Nanobody design against a NIPSNAP domain-containing protein

Target, a NIPSNAP domain-containing protein: MIYELRIYTTIPGRMPNLLSRFENHTLKIWEKHGIKQVGFWNTLVGPDANDLTYMLAWESLADREKKWNAFFSDPEWVEARANSEKDGPINAKVSSSFLTPTKFSAIQ

Starting nanobody, numbered sequentially along the chain: EVQLVESGGGLVQPGRSLTLSCAASGFTFSINDMGWYRQAPGKQRELVAAIGRYDTYYADSVKGRFTISRDNAKNSIYLQMNSLRPEDTALYYCAAAIRGVAEYYWGQGTQVTVSS

All structures and binding effects here are computed predictions, and none has been tested by experiment.

1. The first candidate, A97T/V101T, is predicted to bind more tightly than the starting design. Both mutations lie in the binder's CDR3. T97 rests against target G13 and P16 as the alanine did, while T101, like the valine, only grazes P16. The larger threonine may fill the space at 97 better, but the contacts are unchanged and do not show which mutation matters. Both carry forward in the new running best.

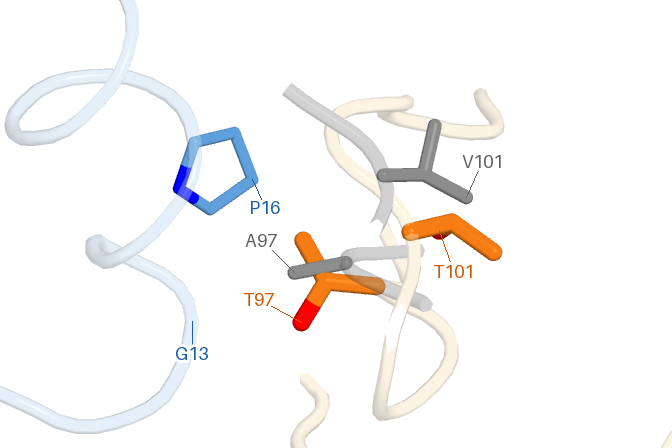
A97T/V101T beside target G13 and P16, with old side chains in gray, new ones in orange and target residues in blue. Here and below, any dashes link polar atoms that lie close in one sampled model; only those that persist from model to model count as bonds in the text.

2. D33A/A102E gives a large predicted loss against the running best. In CDR1, binder D33 sits against target P12 and G13 and hydrogen-bonds to target N50 and the G13 backbone, bonds that an alanine side chain cannot make. In CDR3, glutamate puts a charge where A102 lightly touched target P16. The candidate has no reliable modeled placement, and either mutation could be responsible.

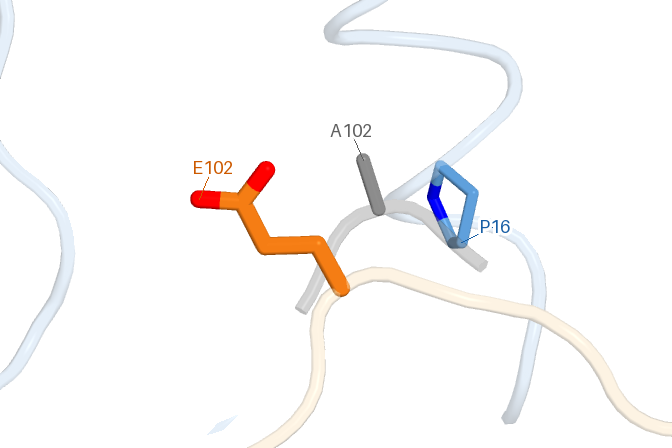
A102E near target P16, with the candidate laid onto the earlier design's pose.

3. A50L/Y104V is predicted to bind far more weakly. Binder A50, in CDR2, lies against target P12, where leucine may be too bulky. Binder Y104, in CDR3, hydrogen-bonds to target R14, N17 and the G13 backbone and leans on P16 and N17. Valine has neither that reach nor a polar group. The binding arrangement becomes uncertain, and the two effects cannot be separated.

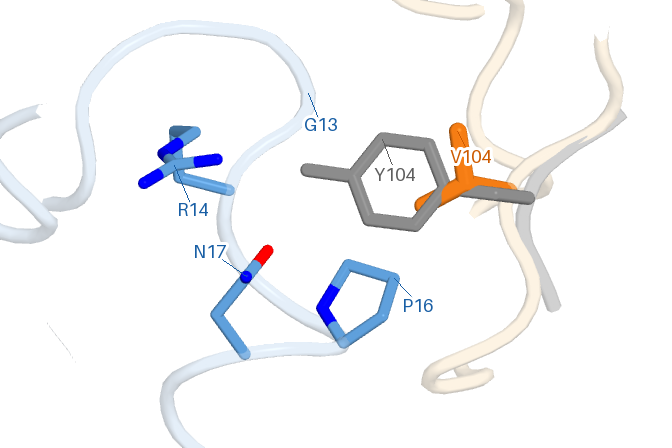
Y104V overlaid on the earlier pose, with target G13, R14, P16 and N17.

4. With A50I alone, the result is a large predicted loss. Replacing the methyl group that meets target P12 with a longer, branched side chain is enough to leave the nanobody without a dependable position on the target. Since both residues are nonpolar, the likely problem is space: alanine seems to fit closely against the proline ring.

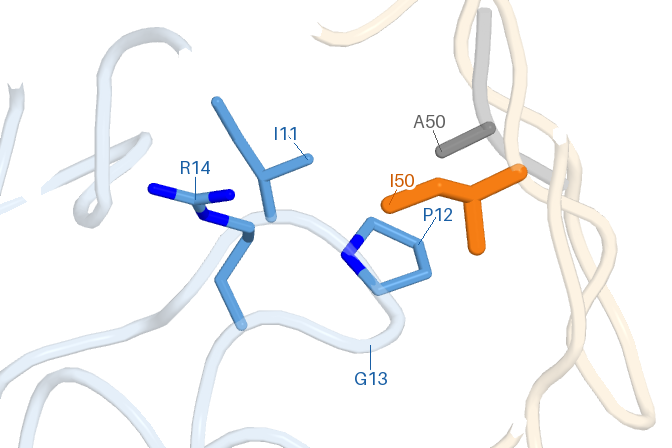
A50I beside target I11, P12, G13 and R14.

5. D33S/Y57R leads to much weaker predicted binding. Serine can hydrogen-bond, but it is shorter than aspartate and uncharged, so it may fail to bridge target G13 and N50. In CDR2, binder Y57 lies against target I11 and P89, a nonpolar patch that probably suits an aromatic ring better than a charged arginine. No trustworthy complex emerges to show which change costs more.

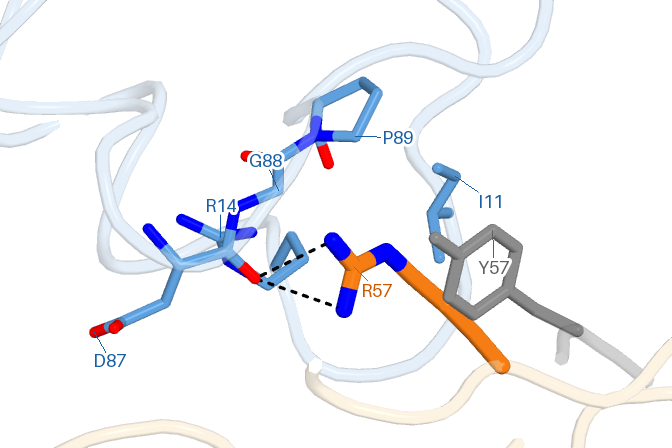
Y57R with target I11, R14, D87, G88 and P89.

6. Y104Q brings a predicted gain. Glutamine keeps the hydrogen bond to the target G13 backbone, while giving up the tyrosine's bonds to target R14 and N17 and its packing against P16 and N17. Meanwhile, binder T97 gains its own hydrogen bond to the G13 backbone. The slimmer side chain may let CDR3 settle more favorably on this target loop, outweighing the lost contacts. Q104 joins the running best.

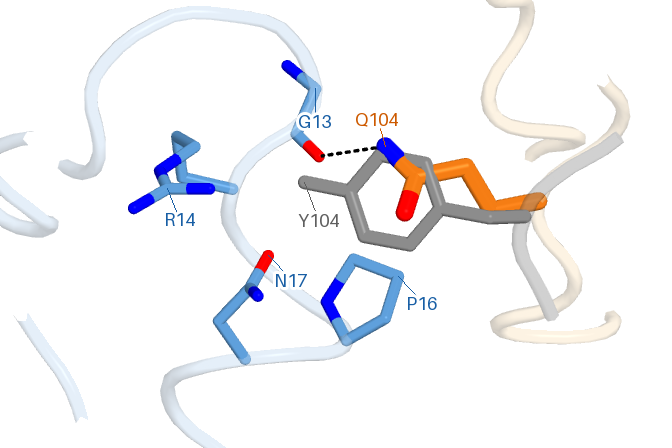
Y104Q beside target G13, R14, P16 and N17.

7. A50V/T97S is predicted to bind more weakly. Binder V50 still meets target P12, and S97 keeps the threonine's contacts with target G13 and P16. Elsewhere, the binder's G100 backbone gains a hydrogen bond to target N42 and its Q104 reaches P16, but framework Q44 loses contact with target K86. These shifts suggest a small repositioning, perhaps to accommodate valine, although the missing methyl at 97 could also contribute.

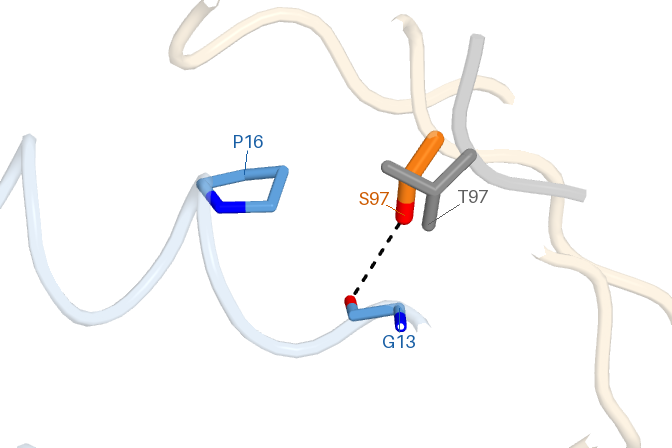
T97S beside target G13 and P16.

8. For D33Y/Y54H, the predicted loss is large. Tyrosine puts a bulky ring where the compact binder D33 hydrogen-bonded to target G13 and N50. Binder Y54, in CDR2, had no persistent contact with the target, which makes position 33 the likelier cause. This remains an inference, as the candidate cannot be placed with confidence.

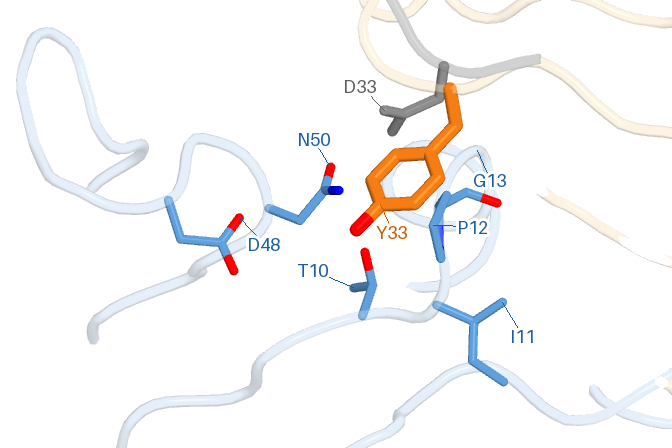
D33Y overlaid on the earlier pose, among target T10, I11, P12, G13, D48 and N50.

9. A50F/G52I is expected to bind far more weakly than the running best. Both mutations enlarge small CDR2 residues near target P12, which A50 presses against and G52 only brushes. The modeled complex is unreliable, but crowding around the proline would agree with the A50I result. Losing glycine may also restrict the shape of the binder's loop.

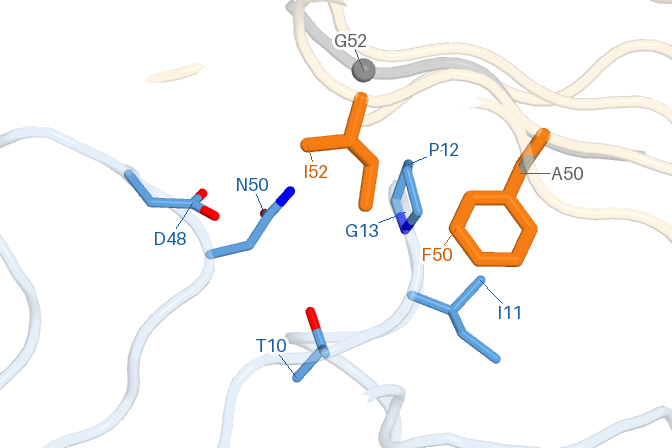
A50F/G52I overlaid on the earlier pose, near target T10 to G13, D48 and N50.

10. D33F/I51W produces a large predicted loss. The phenylalanine side chain cannot replace the aspartate's hydrogen bonds to target G13 and N50. Binder I51, in CDR2, has only marginal contact with target P12, so tryptophan there might instead disturb the nanobody's own packing. With no well-defined binding arrangement, neither explanation can be confirmed.

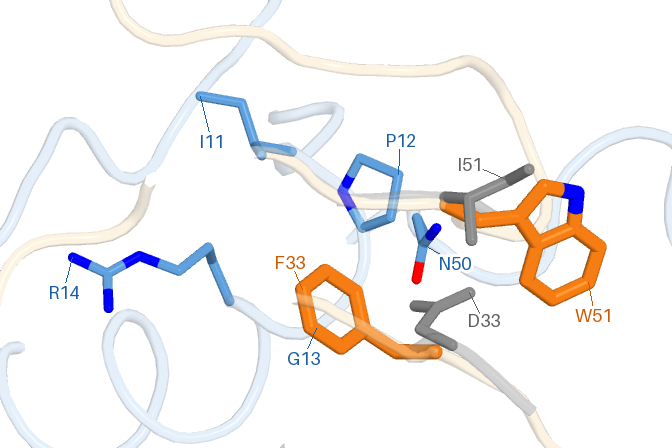
D33F/I51W overlaid on the earlier pose, with target I11, P12, G13, R14 and N50.

11. Y54H/A102W is predicted to bind more tightly. Where binder A102 only skimmed target P16, W102 spreads across M15, P16 and L19 on a target helix and N42 on a strand, also hydrogen-bonding to N42. Tryptophan suits such a patch, offering a broad nonpolar face and a ring NH. Binder Q104 also gains packing against P16. H54, like the tyrosine, makes no lasting target contact, so the contacts point toward W102, though this pair does not isolate it. Both mutations enter the running best.

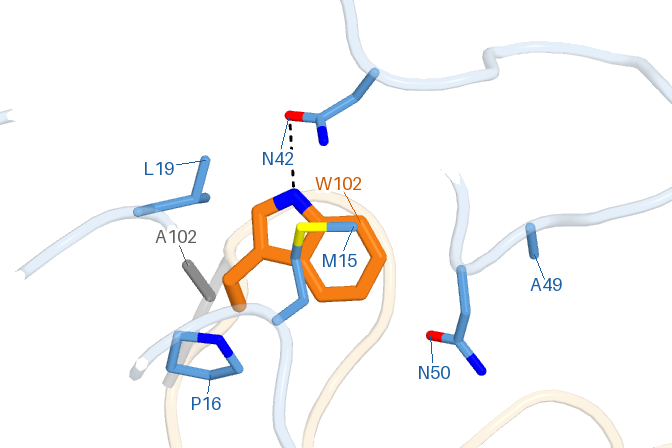
A102W with target M15, P16, L19, N42, A49 and N50.

12. I51M leaves predicted binding about the same. Methionine, like isoleucine, makes only glancing contact with target P12. Exchanging nonpolar side chains of similar size appears to matter little at a position so loosely involved in the interface. The running best keeps I51.

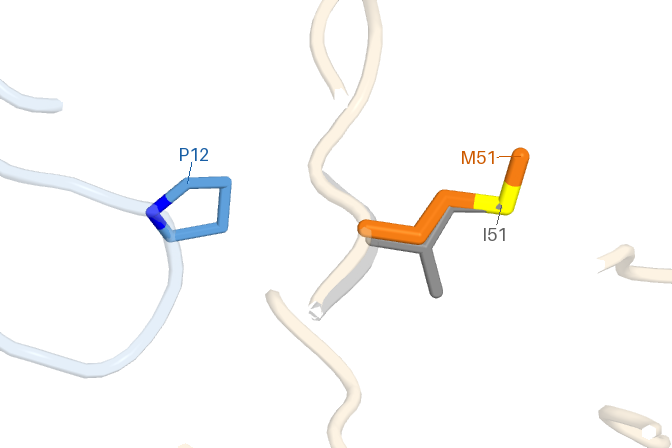
I51M near target P12.

13. T97S/W102A results in a predicted loss. Binder S97 preserves the packing against target G13 and P16 and the hydrogen bond to the G13 backbone. A102 still meets P16 but no longer reaches target M15, L19 or N42, and binder Q104 loses its bond to G13. Uncovering the helix patch is a plausible cause, though the serine may share in the effect.

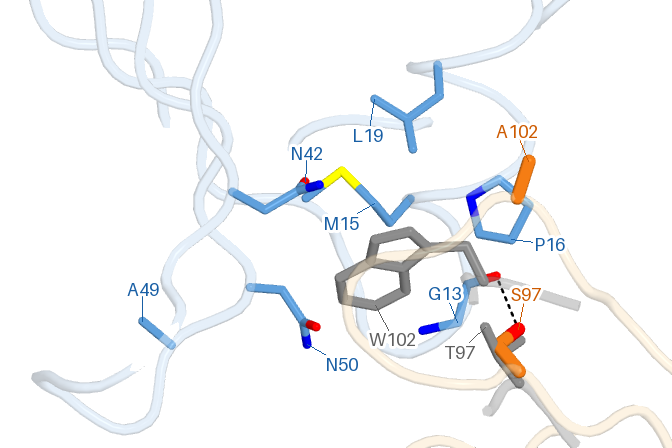
T97S/W102A with target G13, M15, P16, L19, N42, A49 and N50.

14. With G52F/W102Y, the nanobody is predicted to bind far more weakly. Tyrosine keeps an aromatic ring at binder position 102, though it may not span target M15, P16, L19 and N42 as tryptophan does. Phenylalanine adds a large ring near target P12, where binder G52 had no side chain. The candidate finds no convincing placement. Because even alanine at 102 allows one, suspicion falls mainly on G52F.

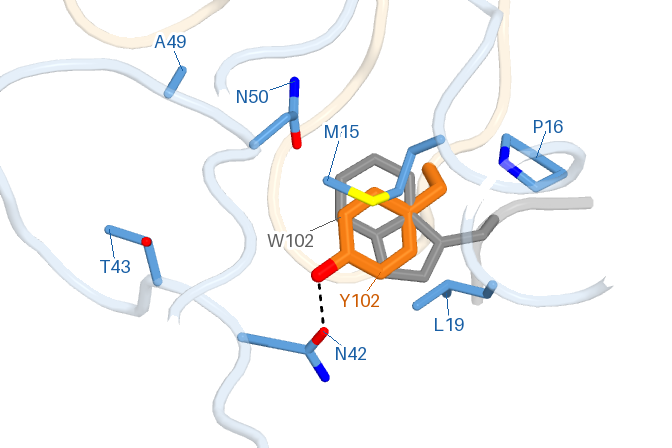
W102Y with target M15, P16, L19, N42, T43, A49 and N50.

15. W102I on its own gives a predicted loss. Isoleucine only grazes target P16 and L19, and the contact with target M15 and the hydrogen bond to N42 disappear. This candidate isolates position 102 and shows that a hydrophobic side chain is not enough to match tryptophan. The ring's breadth, its hydrogen bond or both probably account for the difference.

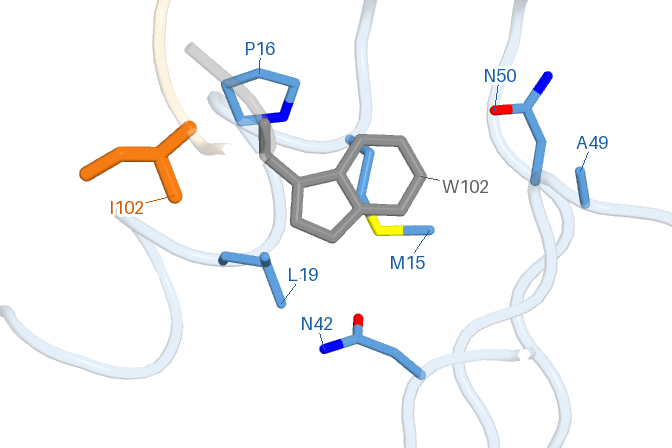
W102I with target M15, P16, L19, N42, A49 and N50.

16. R99K/W102S is predicted to bind more weakly. In CDR3, binder R99 hydrogen-bonds to the target T43 backbone and lies against target A49. Lysine keeps the charge but loses that bond, just brushing target A49 and N50, perhaps because it lacks arginine's reach and forked tip. Binder S102 retains only a faint contact with target P16. Both positions give up contacts, so both may contribute.

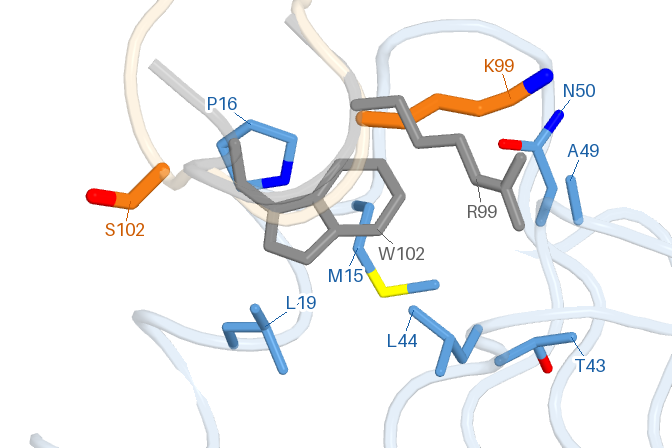
R99K/W102S with target M15, P16, L19, T43, L44, A49 and N50.

17. D55N/W102A comes out as a predicted loss. In CDR2, binder D55 rests against target P12, whereas the neutral asparagine hardly reaches it. Alanine at 102 again keeps target P16 while losing M15, L19 and N42. That agrees with the other replacements of tryptophan and leaves the separate cost of D55N unknown.

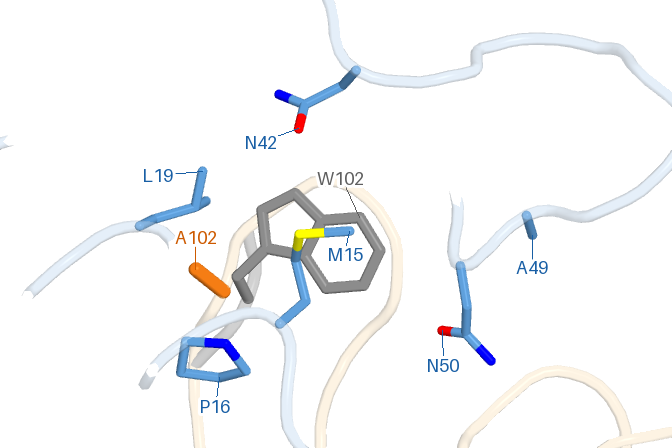
W102A with target M15, P16, L19, N42, A49 and N50.

The best design overall is candidate 11, which carries Y54H/A97T/V101T/A102W/Y104Q. It is predicted to bind far more tightly than the starting nanobody, and its interface is modeled with confidence.

Final sequence: EVQLVESGGGLVQPGRSLTLSCAASGFTFSINDMGWYRQAPGKQRELVAAIGRHDTYYADSVKGRFTISRDNAKNSIYLQMNSLRPEDTALYYCAATIRGTWEQYWGQGTQVTVSS

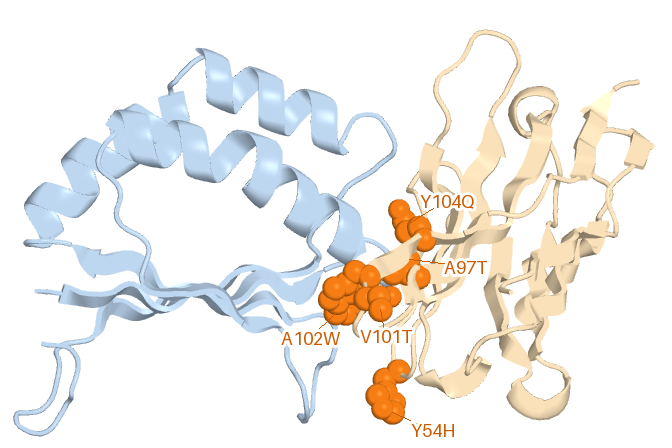
The final complex, with the target in pale blue, the binder in pale orange and side chains that differ from the start as orange spheres.

The predictions favor a binder that fits closely around the target's I11 to G13 loop and extends onto the adjoining helix. On the binder, that means aspartate at 33 to hydrogen-bond with target G13 and N50, a small alanine at 50 against target P12, and polar T97 and Q104 to engage the G13 backbone. At 102, tryptophan fares best of the residues tried, covering target M15, P16 and L19 and bonding to N42.

The favored design also keeps binder R99 at the target T43 backbone, D55 against target P12 and aromatic Y57 on target I11 and P89, although these are only changed alongside other mutations. Its framework contacts, never mutated, come from Y37, Q44 and L47, which together engage target R14, K86 and D87. Binder H54 and T101 have no demonstrated benefit of their own, and position 51 tolerates methionine.

The predictions argue most directly against added bulk at binder position 50 and a smaller side chain at 102. Replacing D33 or enlarging G52 also looks best avoided: every such candidate shows a large predicted loss, though always with a second mutation present.